The target, a DNA-binding protein from Streptomyces: MYAVPPADDQLTQALRLLPRAPHGRAAVTRHALPYIVPAWHRLADDGRTVLLRIAAGALEGGRLIDGTVVAYETNSRDAGESLHPWGVQVIGTARALVPSPGERGAFPPHPAAPHYLRLTPTLATVRR

The starting design, an 85-residue minibinder: SKTIKGMRKAYQYILVMLAINHSSGELSPEEIEFLVIQSAGSSFSKETLKEILDVLLNEKDYEKALKKLREIVEKAIEKYEKENS

The two are predicted to dock like this:
């Protein structure tokens, strides 16, 4: 059996790597089907949750049901880093977020009304 | 736990894992097993978990994998409903 580090070690490492990149891709479910959508992200001030911004059309005109499972992935290519490859995947539950002005300003300008989510990850994998 | 709510939540974890792995993620077999056990291990029988793992590890066609996973999970839910009716 190939050893995978303990779950809390993996999550801690993932949350330390994630801020090095500004964007990635999220997997969200609607009606028991998964969709991959590009997203911008920021680690929240608590250091434990991830703020996501996804395109307005990504939820097909609806809103995320609070508690829906979301996976998020970012990597060294998203960070513009080429010498030492790395990747992180985090998985947890998400809820709709009405961002504060500071939170909204941390993301690039967007011409449409995007969806903001707060992802609380409980599982992660890190690849180096 | 092996409840319908638990099985549906675990199914969401499995679906997002499939999507990430299919899209651009490079989850190793060990990572897939870890994530399935952590997210779904208490929700399905060992036999059902083996079926789920087999699909995630060996079915490379995304549409076929989605169909097989749906069938596996629906069968598990139906079995639970019959045994608890």
């Amino acid at each position: 059996m190939y050893a995978v580090p303990p779950a809390d070690d993996q999550l801690t490492q993932a949350l330390r790597l994630l801020p090095r990149a500004p964007h990635g891709r999220a997997a969200v479910t609607r009606h028991a089907l998964p969709y991959i959508v590009p997203a911008w992200h920021r680690l929240a001030d608590d250091g434990r949750t991830v703020l996501l911004r996804i395109a307005a059309g990504a939820l097909e005109g609806g809103r995320l049901i609070d508690g829906t499972v979301v996976a998020y992935e970012t990597n060294s290519r998203d960070a513009g880093e080429s010498l030492h490859p790395w990747g992180v995947q985090v998985i947890g539950t998400a809820r709709a977020l009405v961002p504060s002005p500071g939170e909204r300003g941390a993301f690039p300008p967007h011409p449409a009304a995007p969806h903001y989510l707060r992802l609380t990850p409980t599982l992660a994998t890190v690849r180096r | 736990s092996k409840t319908i709510k638990g099985m549906r939540k675990a199914y969401q974890y499995i679906l997002v894992m499939l999507a990430i792995n299919h899209s651009s993620g490079e989850l190793s077999p060990e990572e897939i097993e870890f994530l399935v056990i952590q997210s779904a291990g208490s929700s399905f029988s060992k036999e059902t978990l083996k079926e789920i793992l087999d699909v995630l590890l060996n079915e490379k066609d995304y549409e076929k994998a989605l169909k097989k996973l749906r069938e596996i999970v629906e069968k598990a839910i139906e079995k639970y409903e019959k045994e608890n009716s």

The site lies mostly on the target's strands, where nonpolar A27, P34, I36, V69, A71, I91 and L123 sit alongside polar T29, E73, Q89, T125 and R127. The binder meets it mainly with helices 1 and 2, and helix 2 also reaches the target's N-terminal stretch. All structures and outcomes here are computed, and none is measured in an experiment. Each candidate is made from the working design, the best one so far, and compared with it.

Suppose E30→G and L35→F are introduced into the binder's helix 2. What happens to binding?

Prediction: It probably weakens. Glycine gives up the contact E30 makes with target Y2. Binder L35 rests against target I91, L123 and T125, whereas F35 keeps only L123, although binder M17 now reaches I91. Lost packing or glycine's tendency to destabilize helices could be responsible. The starting design stays.

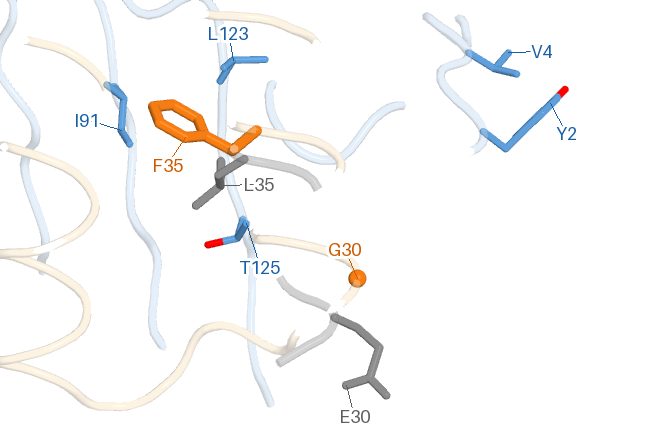
L35→F and E30→G, with old side chains in gray, new ones in orange, and target Y2, V4, I91, L123 and T125 in blue. Throughout, dashed lines are the polar contacts of just the one model drawn; some don't hold up in repeat predictions, and the text doesn't count them.

Can Q12→H in helix 1, together with Q38→W in helix 2, be regarded as beneficial?

Prediction: No, the pair is strongly detrimental and is dropped. In the working design, Q12 lies against target V69 and hydrogen-bonds to its backbone, while binder Q38 touches target L123. The candidate cannot be placed reliably on the target, so its contacts are unknown, and neither mutation can be singled out.

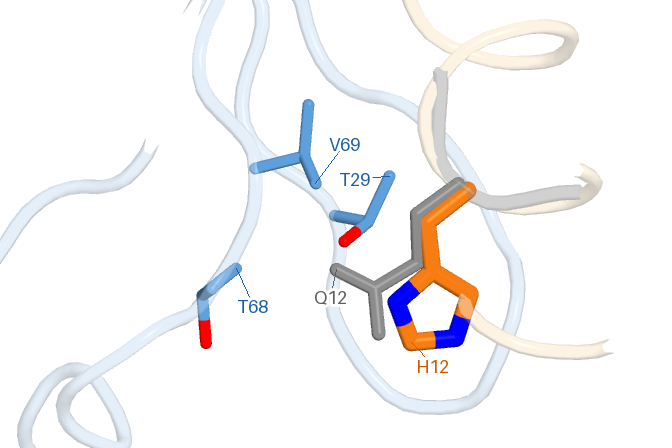
Q12→H, laid onto the working design's pose, near target T29, T68 and V69.

Imagine a binder that differs from the working design only by Q12→I. How does its affinity compare?

Prediction: Much lower affinity is expected, and no dependable pose emerges. Isoleucine's side chain cannot make glutamine's hydrogen bond to the backbone of target V69. That suggests a flexible polar group here helps position helix 1, and Q12 stays.

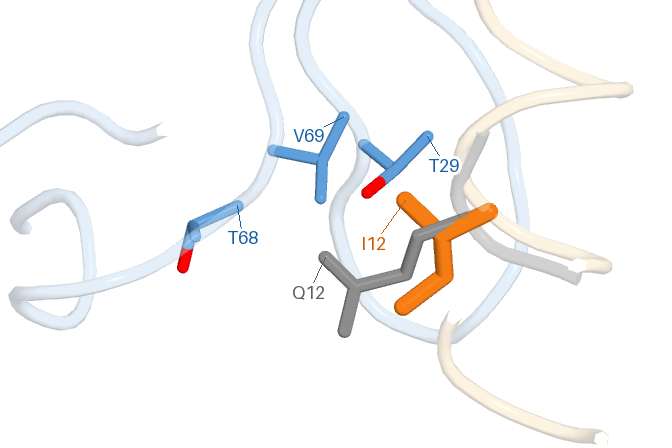
Q12→I beside target T29, T68 and V69.

In the model, does Q38→K tighten or loosen the complex?

Prediction: It tightens the modelled complex, and K38 joins the working design. Both glutamine and lysine touch target L123 from helix 2, so the contacts do not explain the gain. Lysine's longer hydrocarbon stem may suit a leucine neighbour, or its charge may help.

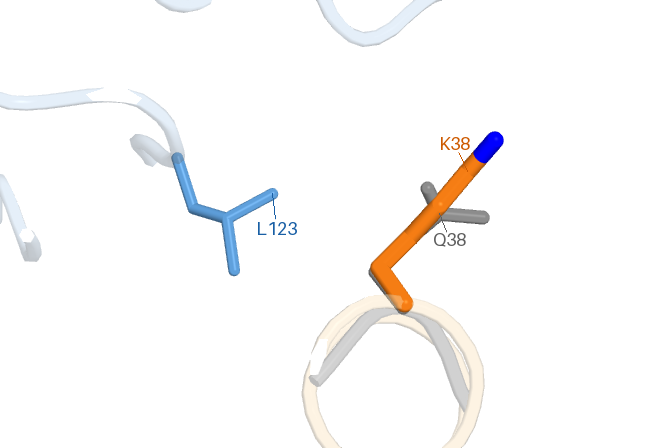
Q38→K next to target L123.

What is the verdict on V16→I, in helix 1?

Prediction: Strongly detrimental, so valine stays. Binder V16 nestles among target A27, V69 and A71, but with isoleucine the binder's placement becomes uncertain. Both side chains are nonpolar and branch next to the backbone, so the extra carbon may fit poorly in this arrangement.

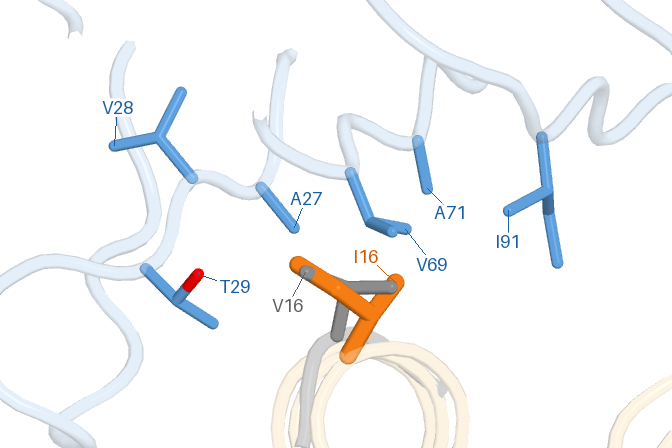
V16→I among target A27, V28, T29, V69, A71 and I91.

Is a candidate carrying K9→N and V16→L, both in helix 1, an improvement on the working design?

Prediction: No, it is a large step backward and is set aside. Binder K9 leans on target V69 in the working design, and binder V16 meets target A27, V69 and A71. The mutations shorten and neutralize the first side chain and enlarge the second, but there is no trustworthy pose to show which matters.

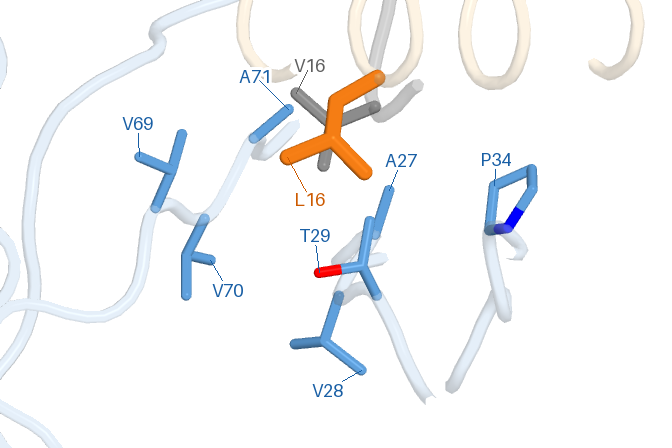
V16→L with target A27, P34, V69 and A71 nearby.

Suppose the binder takes on Q12→F in helix 1 and E30→L in helix 2. How does binding respond?

Prediction: It is expected to weaken greatly, and neither mutation is kept. Binder E30 touches target A3 at this stage, and binder Q12 still bonds to the backbone of target V69. The candidate has no settled placement. Phenylalanine, like isoleucine, cannot supply that hydrogen bond, though L30 may also contribute.

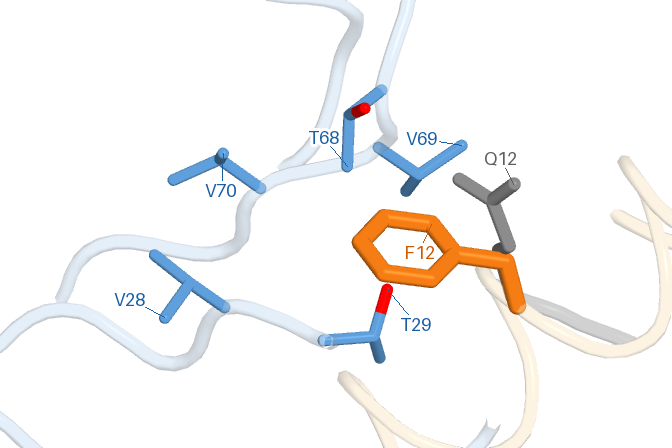
Q12→F, laid onto the working design's pose, near target V28, T29, T68, V69 and V70.

Does V16→L alone count as beneficial?

Prediction: No, it is strongly detrimental here and is not adopted. Valine's fit against target A27, V69 and A71 gives way to an uncertain pose. Leucine reaches farther and branches differently, which the interface as presently arranged may not accommodate. The earlier loss therefore need not involve K9→N.

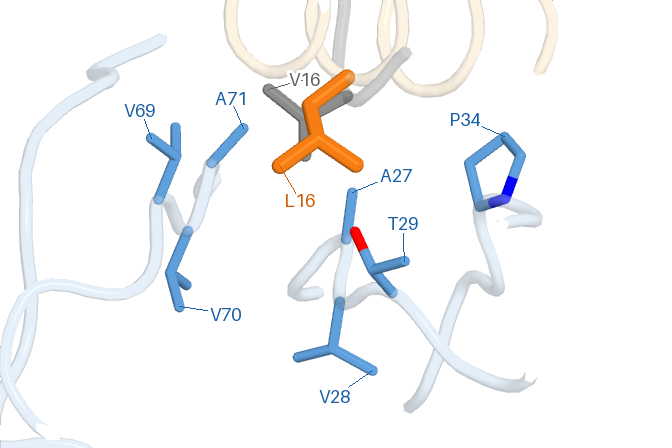
V16→L amid target A27, V28, T29, P34, V69, V70 and A71.

Imagine the working design with K9→L and Y13→L in helix 1. Is its affinity higher or lower?

Prediction: The computed affinity is far lower, and the pair is discarded. Binder K9 touches target V69, while binder Y13 spreads across target V69, I91 and L123. Leucine may be unable to cover that nonpolar patch as an aromatic ring does, but the candidate lacks a reliable pose and neither mutation is tested alone.

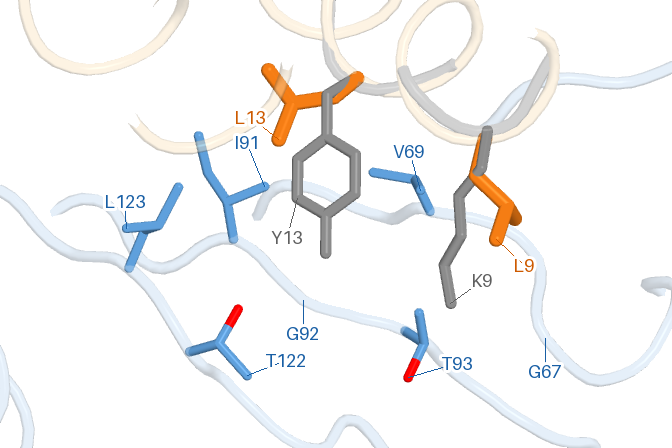
Y13→L and K9→L near target G67, V69, I91, T122 and L123.

Do Y11→I and V16→L, both in helix 1, tighten or loosen the modelled complex?

Prediction: They loosen the modelled complex greatly, leaving its geometry unresolved, and both are dropped. Binder Y11 only grazes target A32, while binder V16 sits against target A27, V69 and A71. V16→L already fares badly alone in this working design, and Y11→I does not rescue it.

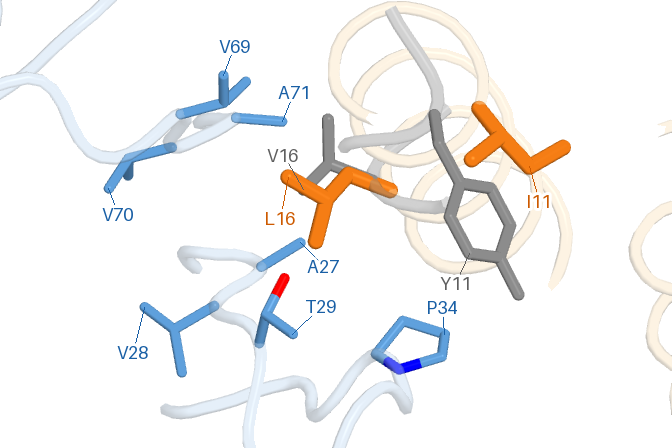
V16→L and Y11→I, with target A27, T29, P34, V69 and A71.

And the verdict on L18→F with S23→A, in helix 1?

Prediction: Beneficial, and both enter the working design. Position 18 has no lasting contact with the target before or after, and A23 touches target I36 as serine does. Elsewhere, binder V16 gains target V28, binder M17 gains target I91 and binder I20 gains target R25, while binder A19 loses target I36. The benefit may be indirect, perhaps through alanine's preference for helices or altered packing within the binder, and cannot be assigned to either mutation.

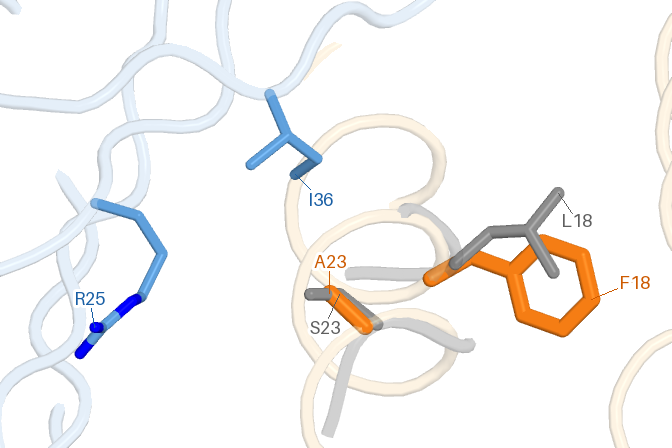
S23→A and L18→F, with target R25 and I36.

Would K9→I with I20→T, again in helix 1, improve on the working design?

Prediction: No, this is a large step backward, and neither is kept. Binder K9 now touches target V69 and hydrogen-bonds to the backbone of target G67, whereas I9 merely brushes V69. Binder I20 covers target R25, A26, A27, I36, A71, E73 and Q89, and T20 trades all that for a hydrogen bond to Q89. Target I36 also passes from binder A23 to A19. The new bond seems poor compensation for the combined losses.

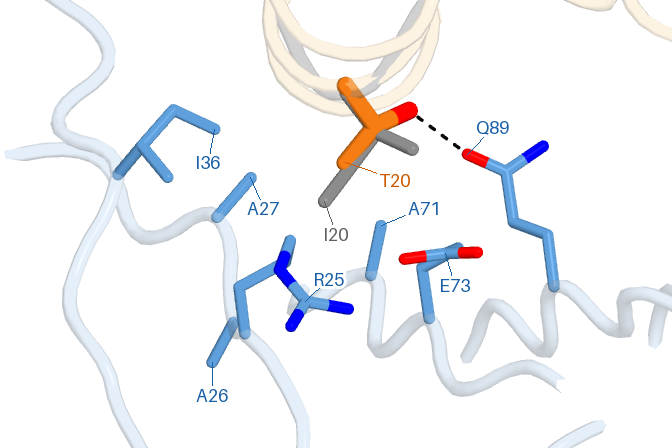
I20→T among target R25, A26, A27, I36, A71, E73 and Q89.

Suppose K9→D in helix 1 and K38→S in helix 2 are introduced. What becomes of binding?

Prediction: It likely weakens a great deal, so both lysines stay. Binder D9 loses the bond to target G67 and scarcely reaches target V69. Binder S38 still meets target L123, and binder A19 regains target I36. Shorter reach or the shift toward negative charge could explain the loss.

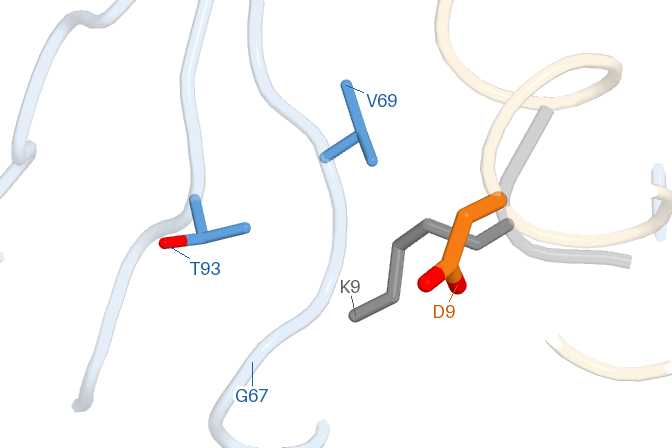
K9→D near target G67, V69 and T93.

Can Q12→I in helix 1, paired with L66→Y in helix 4, be considered beneficial?

Prediction: No, it is strongly detrimental and is rejected. The working design has Q12 bonded to the backbone of target V69 and its own L66 against target P34, while the candidate cannot be positioned with confidence. Since Q12→I alone causes a large loss in the starting design, this says little about tyrosine at 66.

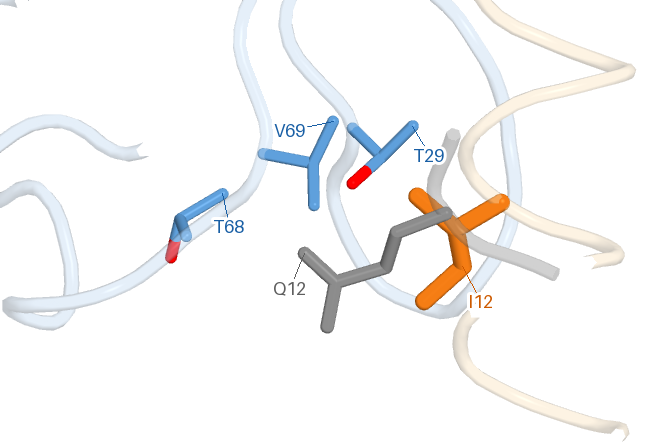
Q12→I facing target T29, T68 and V69.

Imagine that L66→I is the only difference. How does affinity compare?

Prediction: The modelled affinity is roughly unchanged, and L66 stays. Either side chain reaches from helix 4 to target P34, suggesting that this nonpolar contact tolerates a change in branching.

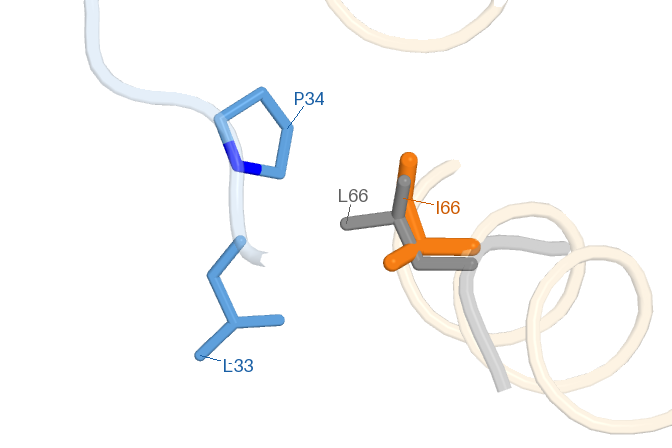
L66→I beside target L33 and P34.

In the model, does V16→L with N21→Q, both in helix 1, tighten or loosen the complex?

Prediction: The modelled complex tightens, and both are kept. Binder L16 retains target A27, V28 and V69 and exchanges A71 for P34. Binder N21 has no stable contact, but the longer Q21 lies against target Q89, hydrogen-bonds to target T125 and uses its own backbone to bond to target R127.

The surroundings shift too. Binder Q12 moves its hydrogen bond from target V69 to T29, binder M17 reaches target Q89, and binder E31 forms a salt bridge with target R127, while binder K9 lets go of target G67 and V69. Q21 may favor a seating of the helix that accommodates leucine. However, it is never tested alone, and the earlier L16 candidates also lack F18 and A23.

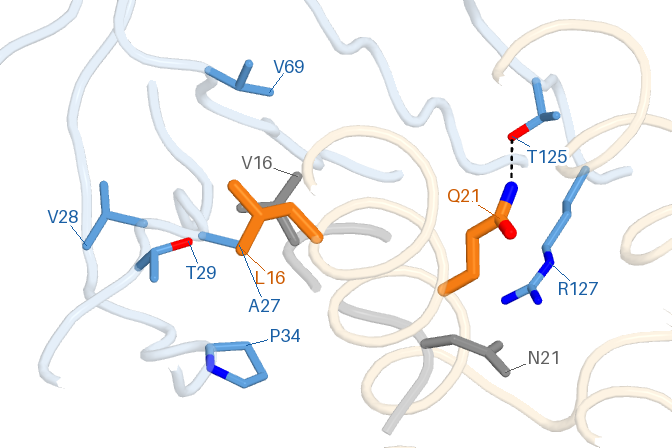
V16→L and N21→Q with target A27, V28, T29, P34, V69, T125 and R127.

This last candidate is the best overall. It carries V16→L, L18→F, N21→Q, S23→A and Q38→K, and is predicted to be far better than the start, with a confidently modelled interface.

Its sequence: SKTIKGMRKAYQYILLMFAIQHASGELSPEEIEFLVIKSAGSSFSKETLKEILDVLLNEKDYEKALKKLREIVEKAIEKYEKENS

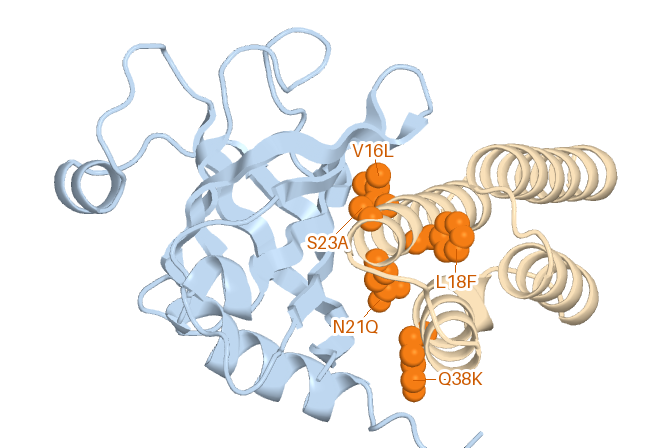
The final complex, with the target in pale blue, the binder in pale orange and side chains that differ from the start as orange spheres.

The predictions favor a binder helix that lays nonpolar side chains across the target's strands. Binder Y13 puts an aromatic ring on target V69, I91 and L123 and hydrogen-bonds to T122. Binder M17 also covers target I91, binder I20 spans the area around target A27 and A71, and binder L15, L16, A19 and L66 gather at target P34. Isoleucine serves about equally well at 66.

Around this core, they favor long polar side chains: binder Q12 toward target T29 or the V69 backbone, binder Q21 toward target T125, and binder E31 toward target R127. In helix 2, F34 and K38 meet target A7 and L123, with lysine preferred to glutamine at 38.

They argue against replacing binder Q12 with a nonpolar residue and, on the evidence of paired mutations only, against shrinking binder Y13, I20 or K38 or combining G30 with F35. Every replacement of binder K9 also fares badly, though always with another mutation, and K9 is absent from the final interface. Position 16 calls for a nonpolar side chain matched to its setting: isoleucine and leucine each lose to valine as single mutations, and leucine is favored only in the company of F18, Q21 and A23.